# Refining a nanobody against a tail assembly chaperone

The surface that this nanobody covered on its target, a tail assembly chaperone, was mostly helical, with leucine, methionine and aromatic side chains lying among charged and polar ones. Every structure here was modeled, so each effect on binding is a prediction rather than a measurement.

Target sequence: MAKSFKIQLNPTFQSAVEIPRVGGDPMRVTFTFKAFDRLAMARIFDKWKEQGEEMLKQMREDTENDNPWSMEKLTTKEIELQASQLKDVVDGWGFSDEFNDENIEALVGTAVSVTDAIMEQYHEAYARARKGN

Starting nanobody: EVQLQASGGGFVQPGGSLRLSCAASGAISNVYYEGWFRQAPGKEREFVSAIFLDGGISHYYADSVKGRFTISRDNSKNTVYLQMNSLRAEDTATYYCAWLGWGRNGLNSIYWGQGTQVTVSS

Computed backbone of the complex, before any changes:
Amino acid sequence: MAKSFKIQLNPTFQSAVEIPRVGGDPMRVTFTFKAFDRLAMARIFDKWKEQGEEMLKQMREDTENDNPWSMEKLTTKEIELQASQLKDVVDGWGFSDEFNDENIEALVGTAVSVTDAIMEQYHEAYARARKGN
Amino acid sequence: EVQLQASGGGFVQPGGSLRLSCAASGAISNVYYEGWFRQAPGKEREFVSAIFLDGGISHYYADSVKGRFTISRDNSKNTVYLQMNSLRAEDTATYYCAWLGWGRNGLNSIYWGQGTQVTVSS
């Protein structure tokens, strides 16, 4: 029986993420991540860098016009940016809440370490693939 | 993982001076913004001063502190300073620092630290 192996990546993969919670124990939640080849992933990183540069430009322009950002505005903009970036690599999740833009922002806004936890698991999946795991 | 630590607060008479410091507990690469904020009792937190590090170095101050406060950076110690001169009672507040840097893979990272108390009173 001949084996059939395809070069094309599966479009998604699943991995469990330990989601930190303020005032409680972490929750283990399965996320569905988008799988990108090396060039596609590089384009995503370039996009994220450009988004961060646009935020910096806005901060600078507002500051120069005597409208410097408050801590609340800094936090709001970080949440919006991180939520947008998660949408680029996450395709779904195991929360009972609907997977949509509003709920992604809500999740990111619950604790400062949430986005880091999700992205660490995503990068770990790619680190395993590089090492032949 | 990396935390900021604001220090150097204290009690001072009107017209006096204090120097605040903000240092990171570990290495943070690609920092592009270093800001000082303050919160007086019963008020919202407000902007005080910032350094932008994108390309050149630019310094900004709130109108209420312009000419009296000076923000500076010591790259060798990874530390930001706020020199506060000609202090007034209205400068009484808890002072906080915040830094923004490019995180892994281009994501922004905001770093905050515990504040330091400045009290200006006769």

Residues are numbered sequentially along each chain, without an antibody numbering scheme. At the start, the binder's CDR1 and CDR2 loops met the target around L56, M59 and R60, while CDR3 spread from W48 to L74, Q85 and M119. Framework residues covered target P68 and M71. Each variant was built on the incumbent, the best design so far, and compared with it. All mutations were in the binder.

## 1. D54P

D54P left predicted binding about the same. In CDR2, the aspartate had touched target L56 and formed a salt bridge with target R60. Proline kept the L56 contact and hydrogen-bonded to R60 through its backbone, suggesting that the charge pair was dispensable. The starting design remained the incumbent.

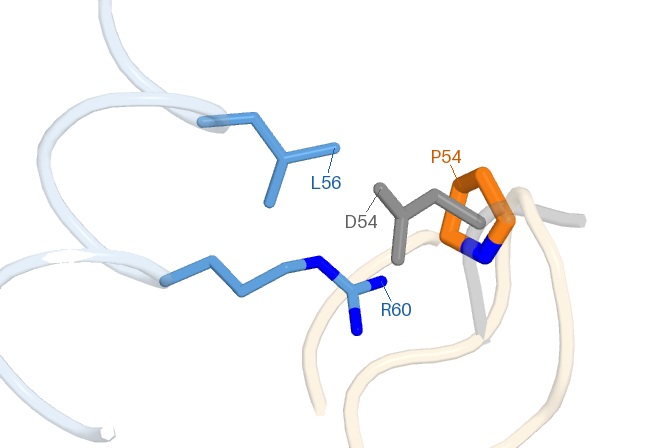
D54P is shown with target L56 and R60, with the old side chain in gray, the new one in orange and target residues in blue. Here and below, any dashes link polar atoms that lie close in one sampled model; the text goes by what most predictions agree on, which may be fewer bonds.

## 2. Y33W and N105L

With Y33W and N105L, the variant scored level with the incumbent. The larger ring in CDR1 kept target M59 and also reached L74. In CDR3, leucine exchanged asparagine's contacts with target F45, W48 and H123, including a hydrogen bond, for one with M119. Gains and losses may have canceled, and neither mutation was kept.

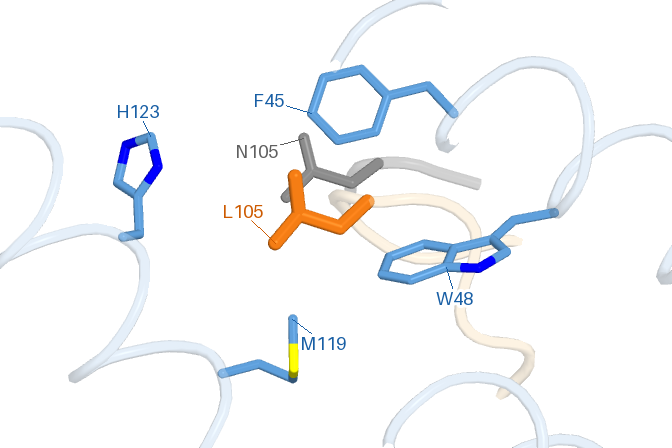
N105L is shown with target F45, W48, M119 and H123.

## 3. Y32L and L107I

Y32L and L107I together were predicted to boost binding. Leucine in CDR1 retained target L56 and added G52. Isoleucine in CDR3 held on to target W48, Q85 and M119 while adding Q82 and T115. Beside it, binder N108 and S109 gained hydrogen bonds to target Q85 and Q82, respectively. A better-seated CDR3 could explain the gain, although neither mutation was tested alone. Both were carried forward.

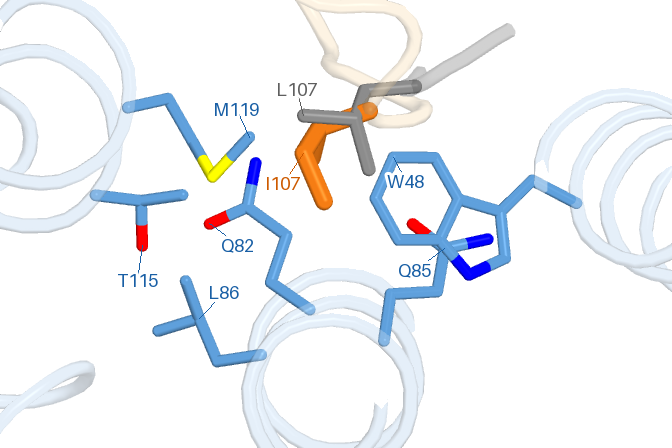
L107I is shown with target W48, Q82, Q85, L86, T115 and M119.

## 4. I57T and N105G

Combining I57T with N105G made little difference to predicted binding. Position 57 in CDR2 had no lasting contact with the target before or after. Binder N105 had rested against target M119 and H123, whereas glycine only grazed the surface, so that side chain apparently contributed little. The incumbent stayed.

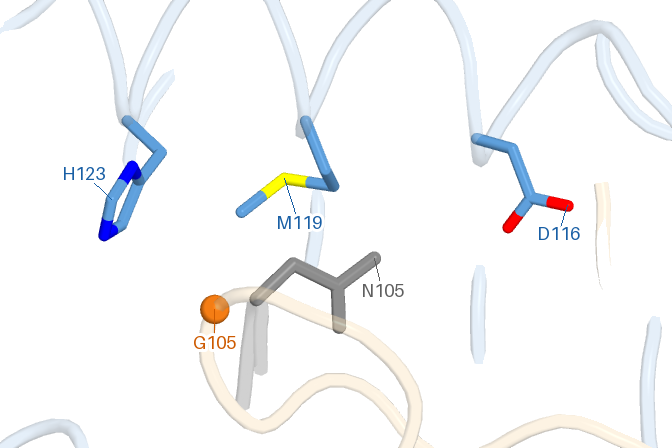
N105G is shown with target D116, M119 and H123.

## 5. N105Q, I107N and N108E

Predicted binding was weaker with N105Q, I107N and N108E, all in CDR3. Glutamine preserved the contacts at 105, but asparagine at 107 lost isoleucine's hold on target W48 and M119, and glutamate at 108 lost the hydrogen bonds to target Q85. Polar side chains may have been a poor match for this partly hydrophobic patch. The variant was dropped.

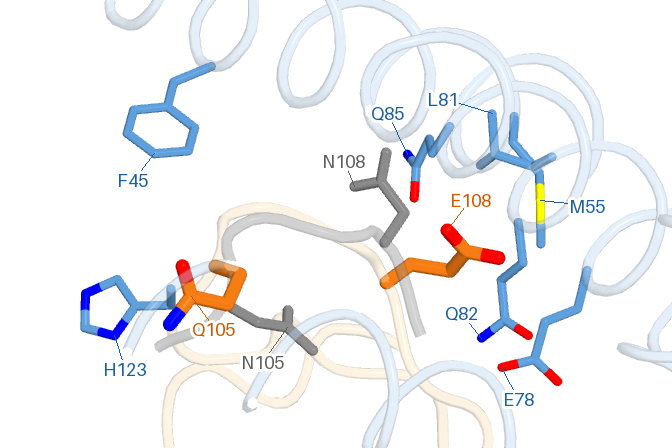
N108E and N105Q are shown with target F45, M55, E78, L81, Q82, Q85 and H123.

## 6. L32F, Y33S and I110L

The variant carrying L32F, Y33S and I110L scored far below the incumbent. Phenylalanine added target E53, but the small serine hardly reached L56 and M59, which tyrosine had covered. Leucine at 110, in CDR3, kept target L74 and the backbone hydrogen bond to E78, yet no longer lay snugly against E78. Uncovering hydrophobic surface was a plausible cost, and the incumbent stood.

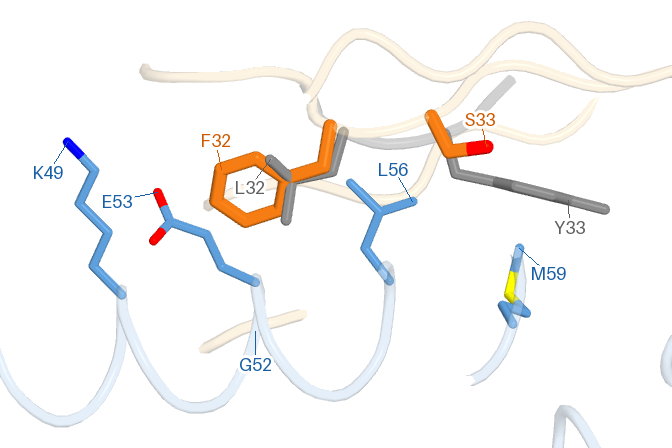
L32F and Y33S are shown with target K49, G52, E53, L56 and M59.

## 7. I110W

On its own, I110W was predicted to diminish binding sharply. Tryptophan kept isoleucine's contacts with target L74 and E78 and even added M59. However, binder N108 lost its backbone hydrogen bond to target Q85, and binder S58 and S109 lost their bonds to target R60 and Q82. The bulky ring may have displaced its neighbors, showing how an added contact can accompany a poorer fit. I110 was retained.

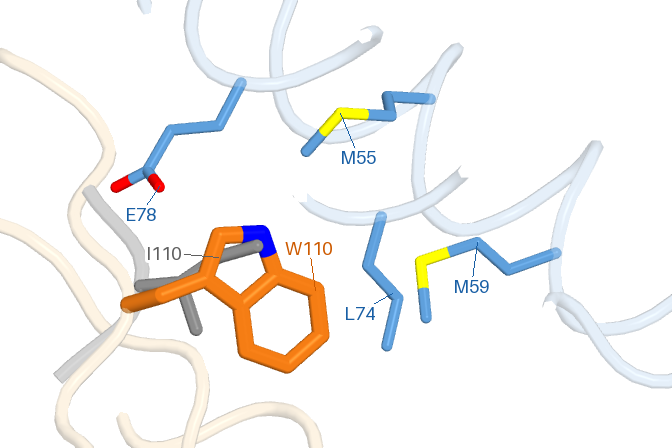
I110W is shown with target M55, M59, L74 and E78.

## 8. N105G and N108F

Predicted binding was stronger with N105G and N108F. Glycine again made only glancing contact. Phenylalanine gave up asparagine's side-chain hydrogen bond to target Q85, but kept L81 and the backbone bonds to Q82 and Q85, and extended to G52 and M55. A glycine in a helix leaves room for a ring to lie close. Since N105G had appeared in a neutral variant, F108 was the likelier contributor, though it was not isolated. The pair entered the incumbent.

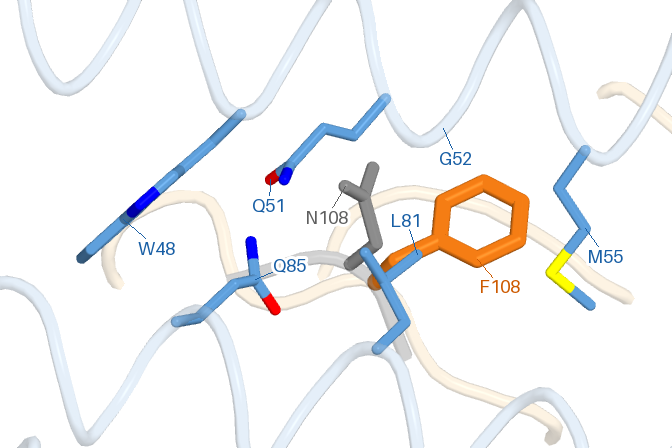
N108F is shown with target W48, Q51, G52, M55, L81 and Q85.

## 9. F52L

F52L scored well below the incumbent. This CDR2 phenylalanine had spanned target L56, M59, R60 and T63, whereas leucine reached only L56 and R60. Being hydrophobic was apparently not enough without the reach to cover M59 and T63. The mutation was discarded.

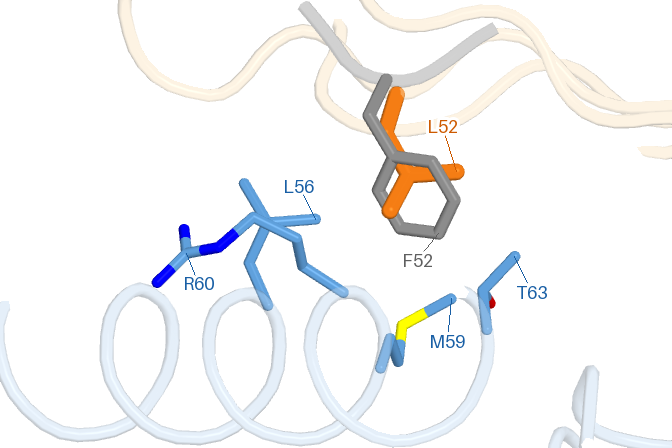
F52L is shown with target L56, M59, R60 and T63.

## 10. L32Y, Y33F and F52I

Together, L32Y, Y33F and F52I were predicted to diminish binding. Tyrosine at 32 touched target G52 as well as L56, and phenylalanine at 33 preserved the M59 contact. Isoleucine at 52, like leucine before it, lost target M59 and T63, making it the likeliest liability. None was adopted.

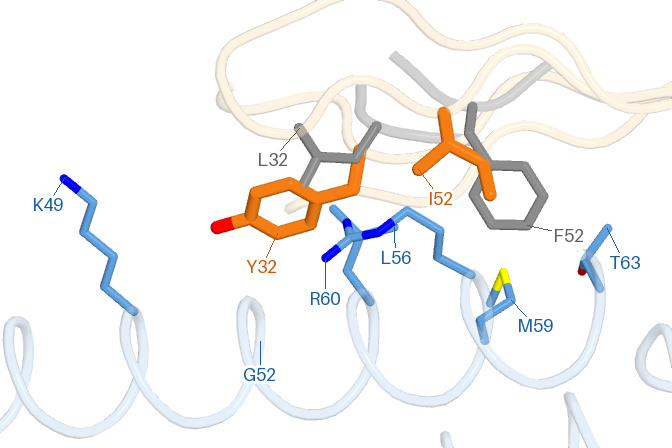
F52I and L32Y are shown with target K49, G52, L56, M59, R60 and T63.

## 11. L32I, Y33I and S109N

L32I, Y33I and S109N gave much weaker predicted binding. Both CDR1 isoleucines touched target L56, and I33 kept M59. In CDR3, asparagine formed hydrogen bonds to target Q82 and D116 where serine had made little contact. Binder F52 lost target L56 and binder F108 lost target G52, but the contacts did not clearly explain so large a drop. The incumbent was unchanged.

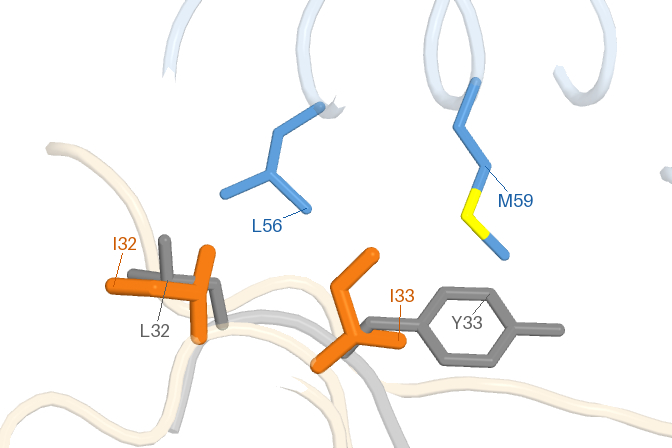
Y33I and L32I are shown with target L56 and M59.

## 12. W102R

The single mutation W102R scored above the incumbent. This CDR3 tryptophan had lain against target K49, G52 and E53. Arginine instead hydrogen-bonded to the backbone of target F45, while binder L32 picked up target G52 and E53, and binder Y33 gained target L56. The long, flexible side chain may have found a polar partner while making room for CDR1. R102 was carried forward.

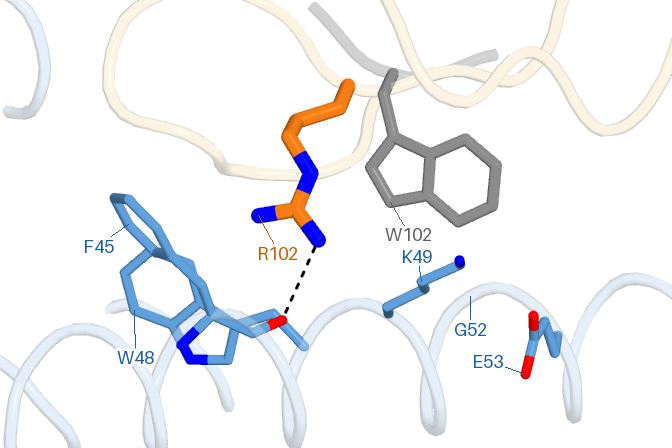
W102R is shown with target F45, W48, K49, G52 and E53.

## 13. N30Q and F52N

N30Q with F52N was predicted to diminish binding greatly. The longer glutamine in CDR1 made firmer contact with target K49. Of phenylalanine's partners, however, the short, polar asparagine retained only target L56. This fitted the earlier losses at position 52, and the variant was set aside.

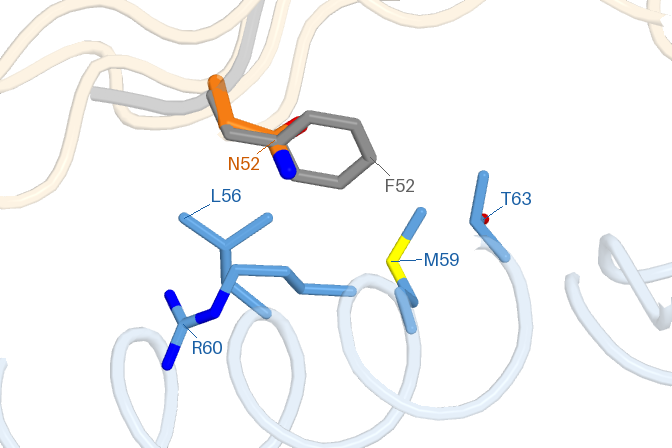
F52N is shown with target L56, M59, R60 and T63.

## 14. Y33L and S109I

With Y33L and S109I, predicted binding was far weaker. Leucine still touched target L56 and M59, but isoleucine could not replace serine's hydrogen bond to target Q82 and only brushed the surface. Binder F52 also lost target T63. Either the missing ring or the missing bond could have mattered, and both original residues stayed.

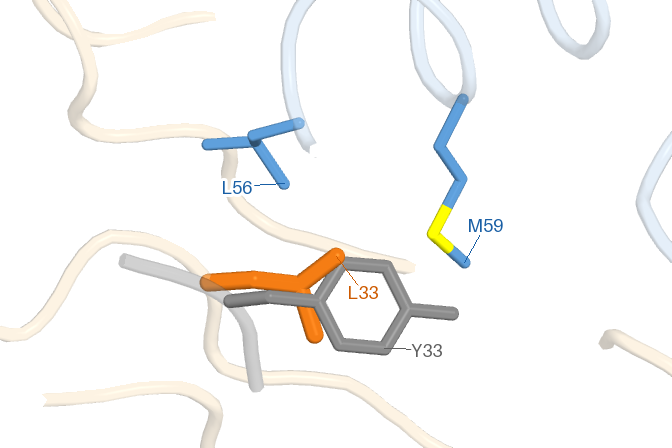
Y33L is shown with target L56 and M59.

## 15. L32Y and S109G

Pairing L32Y with S109G put the variant far below the incumbent's score. Tyrosine kept target G52 and L56 but lost E53, and glycine gave up the hydrogen bond to Q82. Binder F108 also came away from target W48 and K49, and binder R104 lost its salt bridge with target E120. Glycine may have loosened CDR3. Neither mutation was kept.

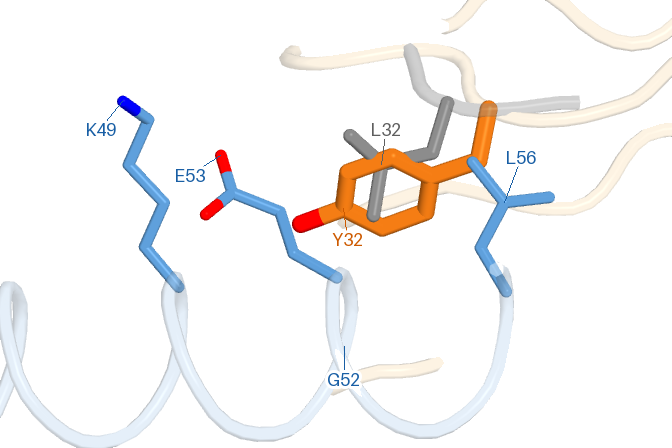
L32Y is shown with target K49, G52, E53 and L56.

## 16. L32T, Y33D and I110K

L32T, Y33D and I110K were predicted to diminish binding severely. The complex could not be modeled reliably, so the new contacts were unknown. The old side chains had covered target L56, M59, M55 and L74, and placing polar or charged groups against that hydrophobic surface was probably costly. The incumbent remained.

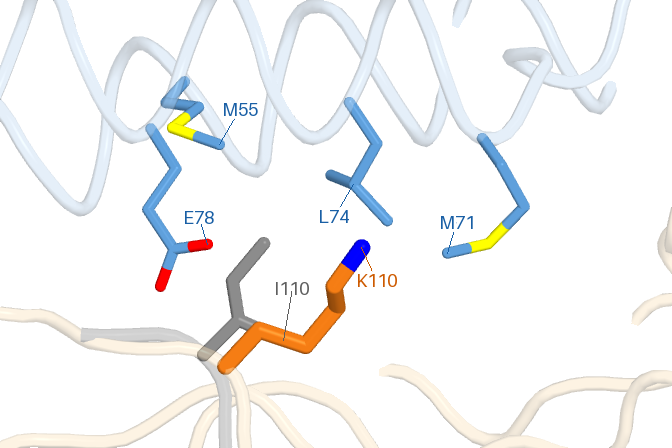
I110K is shown with target M55, M71, L74 and E78.

## 17. F52M, D54N and S109Y

The variant with F52M, D54N and S109Y scored above the incumbent. Methionine, long and unbranched, preserved contact with target L56, M59, R60 and T63. Asparagine stayed against L56 and R60 without the salt bridge. Tyrosine traded serine's bond to target Q82 for contact with T115 and D116, while binder R104 moved its salt bridge from target E120 to D116 and gained M119. The broader CDR3 footprint may have helped, but credit could not be divided. All three were kept.

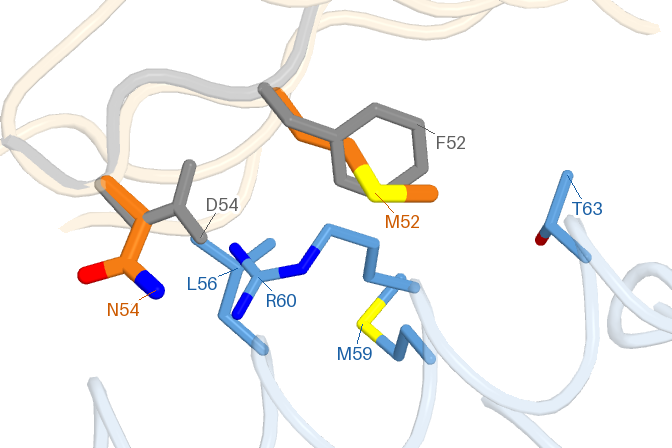
F52M and D54N are shown with target L56, M59, R60 and T63.

## What this target wants from a binder

That last variant was the best overall and scored far above the starting nanobody, with a confidently modeled interface. It carried Y32L, F52M, D54N, W102R, N105G, L107I, N108F and S109Y.

Final nanobody: EVQLQASGGGFVQPGGSLRLSCAASGAISNVLYEGWFRQAPGKEREFVSAIMLNGGISHYYADSVKGRFTISRDNSKNTVYLQMNSLRAEDTATYYCAWLGRGRGGIFYIYWGQGTQVTVSS

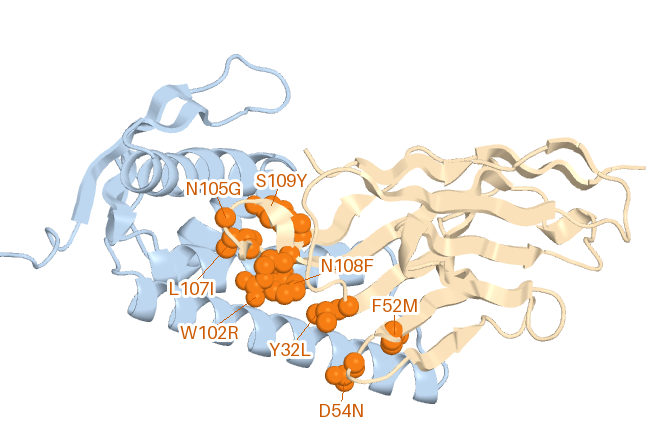
The final complex is shown with the target in pale blue, the binder in pale orange and side chains that differ from the start as orange spheres.

The predictions favored hydrophobic cover over target L56 and M59, supplied by binder L32, a large aromatic at 33, and phenylalanine or methionine at 52 reaching across to target T63. Binder position 54 did not appear to need a negative charge.

In CDR3, they favored arginine at 102 near the backbone of target F45, isoleucine at 107 against target W48 and M119, and phenylalanine at 108 beside target G52 and L81. The best design also placed binder R104 and Y109 by target D116 and kept backbone hydrogen bonds to target E78, Q82 and Q85. Isoleucine suited position 110 over target L74, while 105 needed little side chain.

The predictions argued most directly against leucine at 52 and tryptophan at 110. With less certainty, because the mutations came in groups, they also disfavored other short side chains at 52, removing the ring at 33, glycine at 109, and polar replacements at 107 or 110.